# Fitting a minibinder to tubulin-specific chaperone A

The surface this binder covers is a long helical face of tubulin-specific chaperone A from Pezizales, where charged side chains and glutamines lie beside small hydrophobic patches.

Target sequence: MPPPTPLSIKTSSVLRLIKEEASYHEETIQQKAAVEKLELEGADEYDLRQPRQVLEQTIVMAPAVRKQLHTALGALSEAMEAAPESESEENKEKAKRALDDGRKVLEEHGVPE

Starting binder, 64 residues: QRHFRSLEEIRELAREAAEELERRGKPLWAKNARRLADRASAAIEAGGPLDELMMSNLREIMRQ

The two are predicted to dock like this:
Amino acid sequence: MPPPTPLSIKTSSVLRLIKEEASYHEETIQQKAAVEKLELEGADEYDLRQPRQVLEQTIVMAPAVRKQLHTALGALSEAMEAAPESESEENKEKAKRALDDGRKVLEEHGVPE
Amino acid sequence: QRHFRSLEEIRELAREAAEELERRGKPLWAKNARRLADRASAAIEAGGPLDELMMSNLREIMRQ
């Protein structure tokens, strides 16, 4: 098995961060809906304490991951420009796909490239 | 502050925290802990590095 290249390592990092962002984003939506439902049902402060605490911990995760993704996209873009001619076409295509997908995630949340 | 040395450690500690949180009647925190364990598992499969966000997440879960 050939050793991983800087391009492939940074590609994997971007792909993982995209997946993590999606997971935290979806959970934030679900938890907001759950808290909102309890509020509409007239739940009191004691019933709302745990779900609000969990939401507050979760709600900061997707933006934090998007910040990490923004940095990782910059590093991947630089690695793409620095890739040697020996870099496989497979690795280049994966990197291009990861750049496109990661940029789309940030555009969806108003984070400029 | 606690330093975690591997994704495997984060995964196993998150699973343990989830079980304890279930026993203590904190099922929403337990769900959060299981989500972290699943993300650590995904990072292991991707060959991804340990990252500070996962460690921070685990520290908060363990405070509960």
């Amino acid at each position: 098995m050939p050793p991983p290249t800087p391009l492939s390592i940074k590609t994997s990092s971007v792909l993982r961060l995209i997946k993590e962002e999606a997971s935290y984003h979806e959970e934030t939506i679900q938890q907001k809906a759950a808290v909102e439902k309890l509020e509409l049902e007239g739940a009191d402060e004691y019933d709302l304490r745990q779900p609000r605490q969990v939401l507050e911990q979760t709600i900061v995760m997707a933006p934090a991951v998007r910040k990490q993704l923004h940095t990782a996209l910059g590093a991947l873009s630089e690695a793409m420009e620095a890739a040697p001619e020996s870099e496989s076409e497979e690795n280049k295509e994966k990197a291009k796909r990861a750049l496109d997908d990661g940029r789309k995630v940030l555009e969806e949340h108003g984070v400029p490239e | 502050q606690r330093h975690f040395r591997s994704l495997e450690e984060i995964r196993e500690l998150a699973r343990e925290a989830a079980e304890e949180l279930e026993r203590r009647g904190k099922p929403l925190w337990a769900k959060n802990a299981r989500r972290l364990a699943d993300r650590a598992s995904a990072a292991i499969e991707a060959g991804g590095p340990l990252d500070e966000l996962m460690m921070s997440n685990l520290r908060e879960i363990m405070r509960q």

Every structure and every change in binding here comes from a computational model, and none is measured. Each variant is made from the best design so far, the incumbent, and compared with it.

## Helix 2 and its neighbours

What happens with L28A+M54Q? The binder's Leu28, early in helix 2, rests against target Pro51 and Val54, while its Met54, in helix 3, grazes target Arg16. The pair is predicted to diminish binding, and the binder can no longer be placed reliably. Alanine may be too small to cover the hydrophobic patch, though either substitution could be responsible.

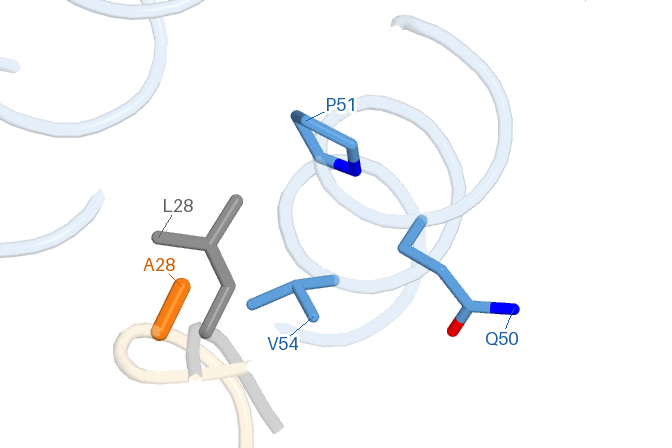
L28A beside target Gln50, Pro51 and Val54, with the old side chain gray, the new one orange and target residues blue. In every panel, a dashed line is a polar contact in that particular model; the text goes by what most predictions agree on, which may be fewer bonds.

What about R39K, which exchanges one positive side chain for another where helix 2 leans on target Glu20? This variant is less likely to bind, by the model. Lysine lacks arginine's broad, flat tip, but without a dependable structure the contacts cannot explain the result.

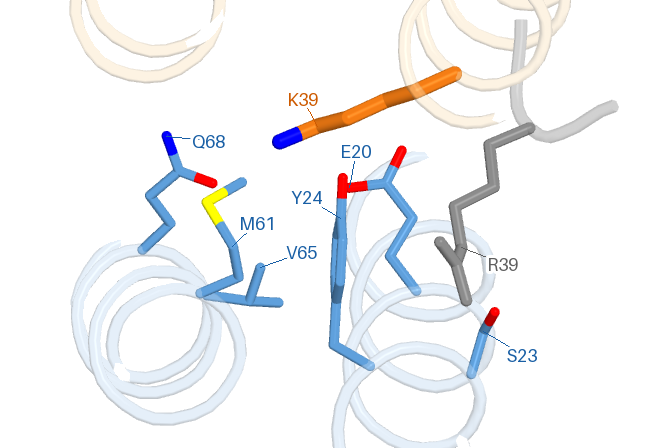
R39K with target residues including Glu20, Ser23 and Tyr24.

How does L28Q+L53M fare? Binder Leu28 covers target Pro51 and Val54, and binder Leu53, in helix 3, nestles among target Met61, Ala64, Val65 and Gln68. The substitutions are predicted to diminish binding, leaving the docking uncertain. Polar glutamine and flexible methionine may each suit these largely nonpolar spots less well than leucine.

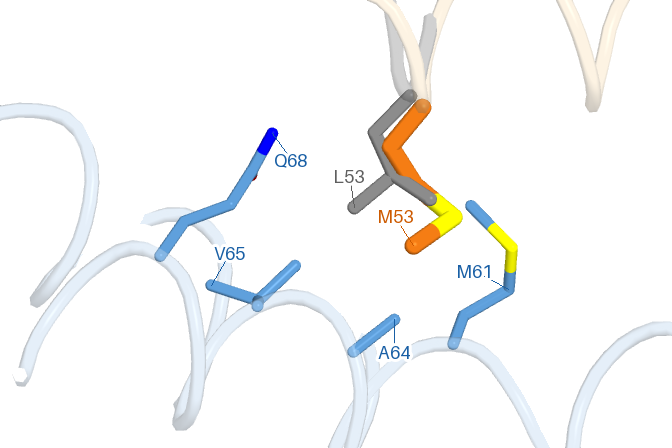
L53M, laid onto the earlier design's pose, near target Met61, Ala64, Val65 and Gln68.

What does G25T+P27Y+K31Y do at the rim? The binder's Gly25, in a loop, and Pro27, opening helix 2, have no lasting target contact, and its Lys31 only brushes target Glu27 and Gln30. By the model, binding becomes less likely, and no clear placement emerges. Glycine and proline often shape the turn into a helix, so the cost may lie in the binder's own fold.

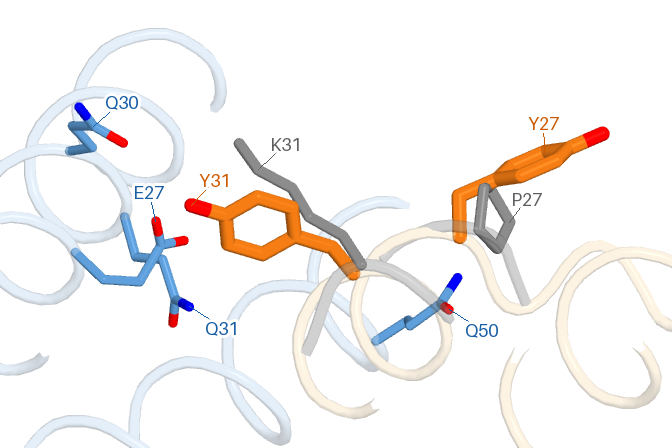
K31Y and P27Y, laid onto the earlier design's pose, with target Glu27, Gln30, Gln31 and Gln50.

And N32Q+R39K+M54L? In helix 2, binder Asn32 only just reaches target Val54, Gln57 and Thr58, and binder Arg39 lies against target Glu20. In helix 3, binder Met54 skims target Arg16. The combination is predicted to boost binding greatly and becomes the incumbent.

The new Gln32 hydrogen-bonds to target Gln31 and Thr58 and presses on Val54. The new Lys39 hydrogen-bonds to target Ser23, lies along Tyr24 and forms a salt bridge with Glu27, while binder Leu54 stays peripheral. The backbone of binder Leu28 and Trp29 also gains hydrogen bonds to target Gln50, and that tryptophan bonds to target Gln53. Glutamine's extra reach plausibly helps seat the helix. Since R39K alone was unfavorable, its effect probably depends on its companions or is outweighed by them.

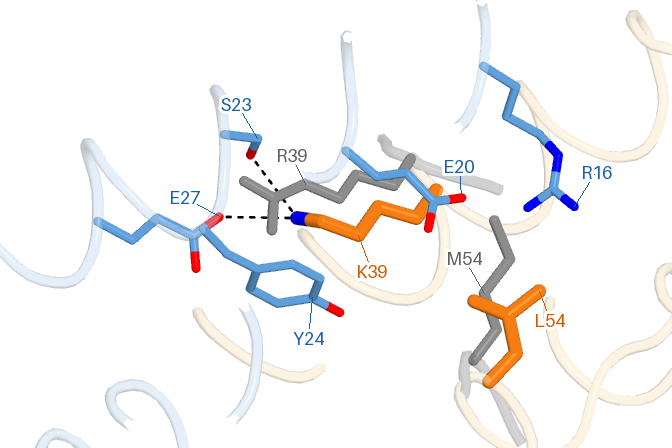
R39K and M54L with target Arg16, Glu20, Ser23, Tyr24 and Glu27.

What follows from L28F+R35Q? Binder Leu28 now sits against target Gln50 and Pro51, and binder Arg35, midway along helix 2, forms a salt bridge with target Glu27. The variant is far less likely to bind, by the model, and has no trustworthy pose. A rigid aromatic ring may crowd the leucine's site, and glutamine gives up a charge pair, but the effects cannot be separated.

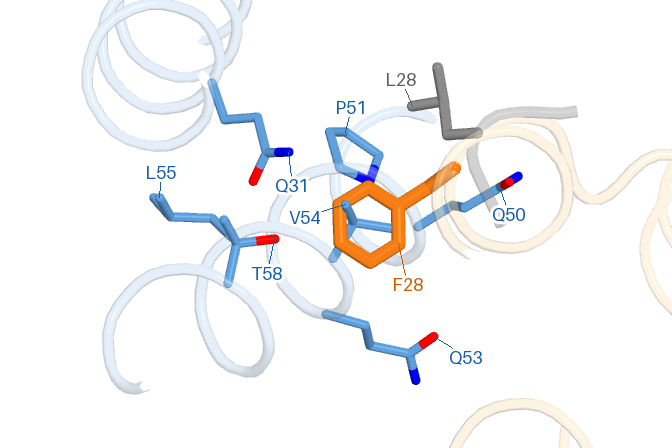
L28F, laid onto the earlier design's pose, among target residues including Gln50, Pro51 and Val54.

## The loops and the target's Arg16

What comes of A42D+G48D? Binder Ala42, late in helix 2, and Gly48, in the following loop, make only glancing contact with target Arg16, the glycine also with target Ser13. The pair is predicted to boost binding and is carried forward. The new Asp42 lies against target Arg16 and forms a salt bridge with Lys19. The new Asp48 pairs with target Arg16 and hydrogen-bonds to Ser13, and binder Ala46 settles against target Ser12. Negative charge appears to complement this basic patch.

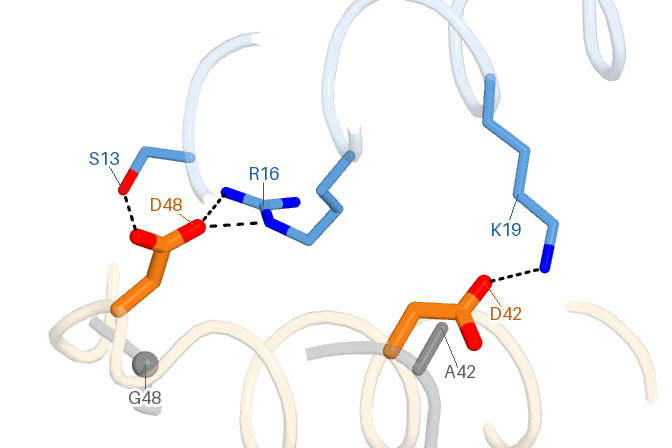
G48D and A42D with target Ser13, Arg16 and Lys19.

How does the interface respond to K26D+D48N? The binder's loop residue Lys26 rests on target Gln50, and its Asp48 holds target Ser13 and Arg16. This is predicted to diminish binding sharply. Binder Asp26 hydrogen-bonds to target Gln50, and binder Asn48 to target Arg16, but the salt bridge from position 48 and its bond to target Ser13 are gone. Binder Trp29 and Gln32 lose hydrogen bonds too. Neutralizing position 48 probably contributes, though position 26 may share the blame.

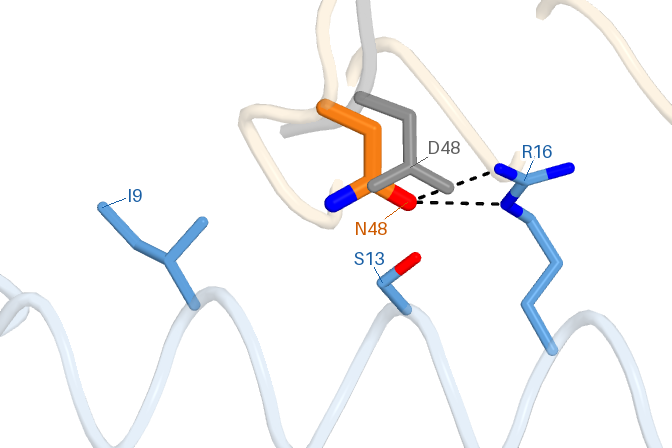
D48N with target Ile9, Ser13 and Arg16.

## Helix 3 and the middle of the face

Where does L53F+Q64I lead? Binder Leu53 occupies the patch around target Met61 and Val65, while the binder's terminal Gln64 hardly meets target Gln53. By the model, the variant is much less likely to bind. The new Phe53 keeps the leucine's partners and adds target Leu17, and the new Ile64 has no stable contact. Elsewhere, binder Asp42 loses target Arg16 and Lys19, and binder Lys39 leaves target Glu20. The bulkier ring may lever helix 2 away.

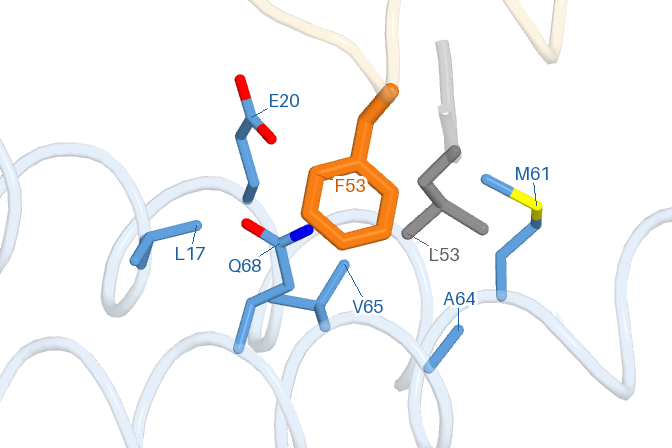
L53F with target Leu17, Glu20, Met61, Ala64, Val65 and Gln68.

What of N57E? Binder Asn57, in helix 3, hydrogen-bonds to target Tyr24 and Gln57 and touches Met61. Predicted binding is about the same, so the incumbent stays. The glutamate keeps target Tyr24 and Met61 but drops Gln57. Binder Lys39 shifts its hydrogen bond from target Ser23 to Tyr24, and binder Gln32 and Ala46 shed some contact. The interface seems able to absorb the rearrangement.

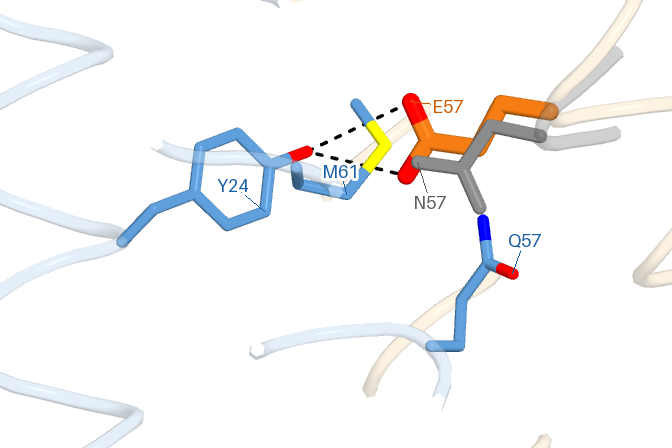
N57E with target Tyr24, Gln57 and Met61.

Does K26H matter, in the loop where the binder's lysine lies against target Gln50? The variant is about as likely to bind, by the model, and is not kept. Histidine makes only faint contact with that glutamine, suggesting that the lysine's packing contributes little.

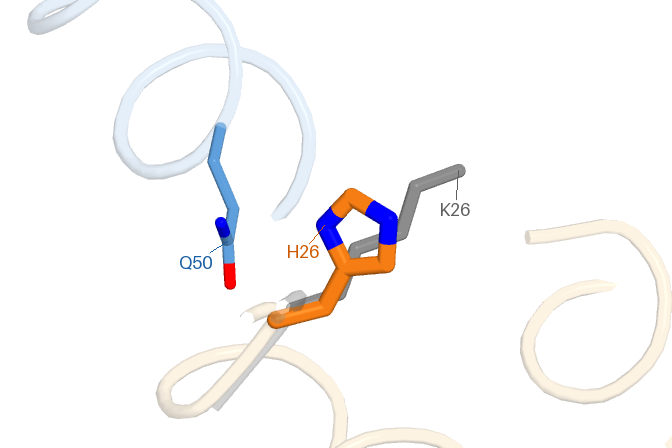
K26H beside target Gln50.

What happens with R35L, where the binder's arginine both lies against target Glu27 and pairs with its charge? The substitution is predicted to boost binding and joins the incumbent. Leucine keeps the packing without the salt bridge. Binder Gln32 now hydrogen-bonds to target Glu27 and releases Thr58, binder Glu60 meets target Gln57, and binder Trp29 loses its bond to target Gln53. An exposed salt bridge is often worth little, and helix-friendly leucine may leave the glutamate free for another partner.

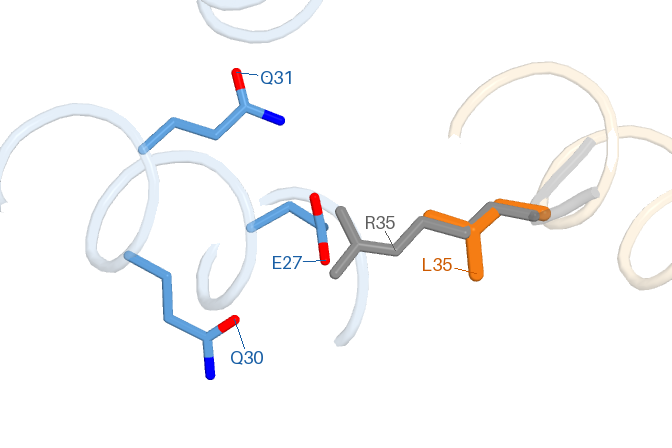
R35L with target Glu27, Gln30 and Gln31.

And Q32A, at the binder glutamine that now bonds to target Glu27 and rests on Val54? It is predicted to diminish binding severely, and the model finds no convincing placement. Alanine can neither form that hydrogen bond nor reach as far. Because the substitution comes alone, it is good evidence that this glutamine supports the modelled interface.

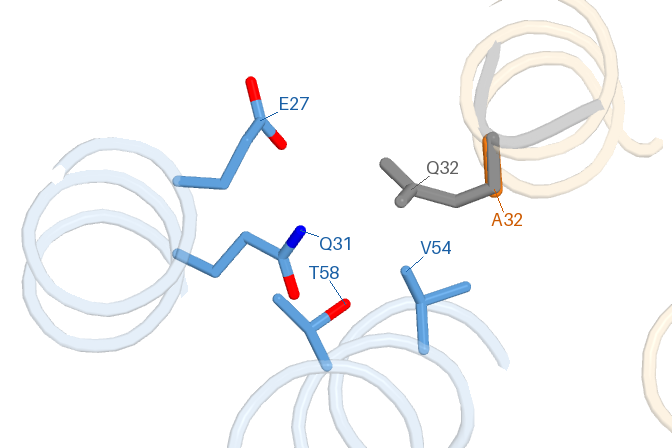
Q32A, laid onto the earlier design's pose, with target Glu27, Gln31, Val54 and Thr58.

What does N57E do on the present incumbent? Binder Asn57 still bonds to target Tyr24 and Gln57 and contacts Met61. This time the variant is far less likely to bind, by the model. The binder adopts a different pose, with its Glu57 against target Gln68. Only R35L separates the two backgrounds, so tolerance of glutamate seems to depend on position 35, perhaps through overall charge. The contacts do not establish why.

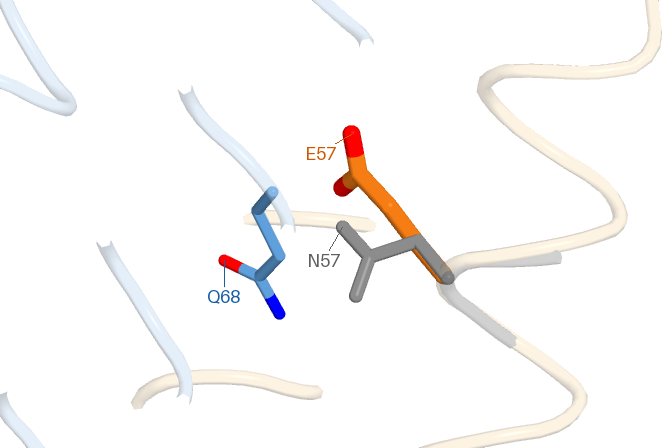
N57E near target Gln68, with the old binder laid onto the new pose.

## The two ends of the interface

How does W29T+D42Y+D51Y turn out? Binder Trp29 spreads over target Gln50, Gln53, Val54 and Gln57. Binder Asp42 engages target Arg16 and Lys19, and the binder's loop residue Asp51 pairs with target Arg16 and bonds to Gln68. Together the substitutions are predicted to diminish binding greatly.

The pose changes: binder Thr29 bonds to target Gln50, binder Tyr42 moves among target Glu20, Tyr24 and Met61, and binder Tyr51 finds no steady partner. Removing a broad ring at one end and acids at the other probably loosens both.

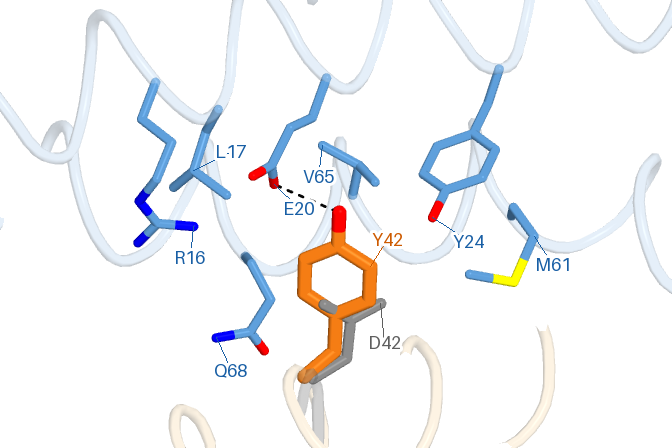
D42Y, with the old binder laid onto the new pose, among target residues including Glu20, Tyr24 and Met61.

What is the effect of L28R+E60K? Binder Leu28 contacts target Gln50 and Pro51, and binder Glu60, in helix 3, lies against target Gln57. By the model, binding becomes much less likely. Both new side chains keep those partners, so the local contacts explain little. Binder Asp51 does come close to target Glu20, and repulsion between these acids may contribute.

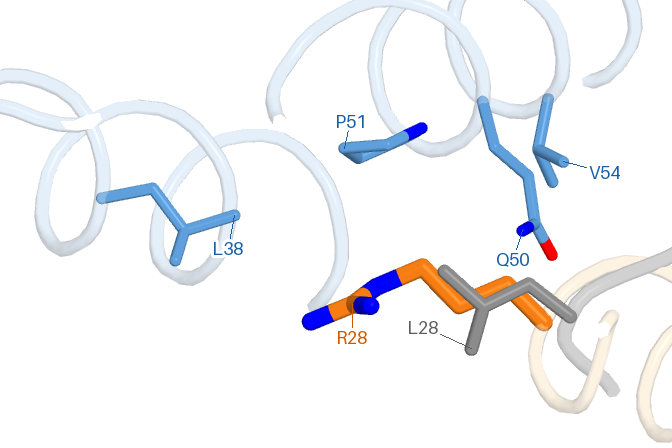
L28R with target Leu38, Gln50, Pro51 and Val54.

What about G25E, at a binder loop glycine that scarcely reaches target Gln50? Predicted binding is essentially unchanged, and the glycine stays. The glutamate makes equally slight contact, so it probably sits too far out to matter.

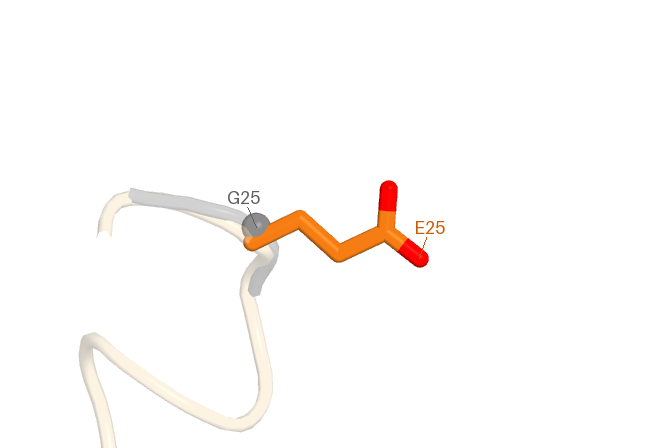
G25E, with no target residue close enough to be drawn.

How does D48T fare, where the binder's aspartate bonds to target Ser13 and forms a salt bridge with Arg16? It is predicted to diminish binding. Threonine touches target Ser12 and Ser13 and hydrogen-bonds to Arg16, but offers no charge, and binder Asp42, Ala46 and Asp51 all lose contacts. As with asparagine here, a neutral hydrogen bond seems a poor replacement for the salt bridge.

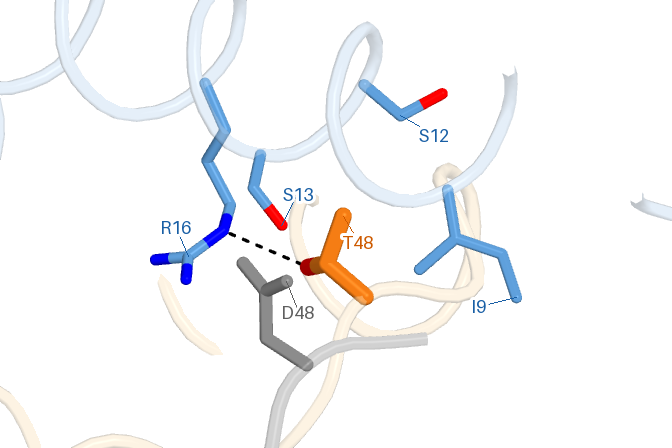
D48T with target Ile9, Ser12, Ser13 and Arg16.

## The whole interface

The best design carries N32Q+R35L+R39K+A42D+G48D+M54L. By the model, it is far more likely to bind than the starting binder, and its interface is predicted with confidence.

Its sequence: QRHFRSLEEIRELAREAAEELERRGKPLWAKQARLLADKASDAIEAGDPLDELLMSNLREIMRQ

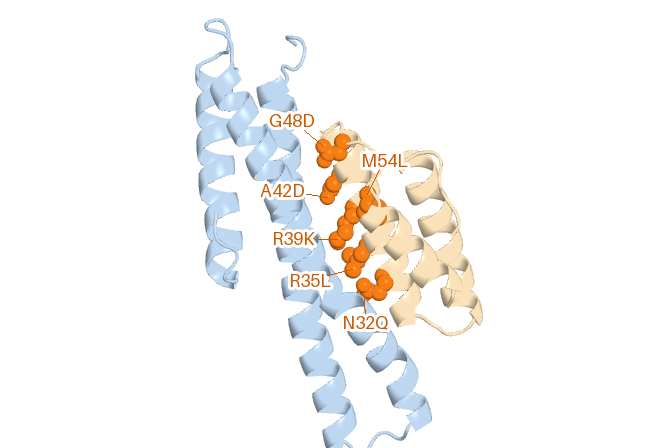
The whole final complex, with the target pale blue, the binder pale orange and side chains that differ from the start as orange spheres.

What, then, does this target want? At the basic end, around target Arg16 and Lys19, the predictions favor aspartates at binder positions 42, 48 and 51, with the clearest evidence for 48. In the middle they favor a long, neutral hydrogen-bonding side chain at binder position 32, glutamine here, and leucine over arginine at 35, both meeting target Glu27. In that setting, binder Lys39 and Asn57 supply polar contacts around target Tyr24.

The favored hydrophobic contacts come from binder Leu28 and Trp29, over the target stretch from Gln50 to Gln57, and from binder Leu53 beside target Met61 and Val65. Every variant replacing one of these is predicted to bind less well, though each also carries other substitutions. Binder positions 25 and 26 appear more tolerant.

The predictions argue against shortening binder Gln32 to alanine, neutralizing Asp48, placing glutamate at 57 alongside Leu35 and, more tentatively, enlarging the leucines at 28 and 53. They also favor retesting a substitution whenever the design around it changes.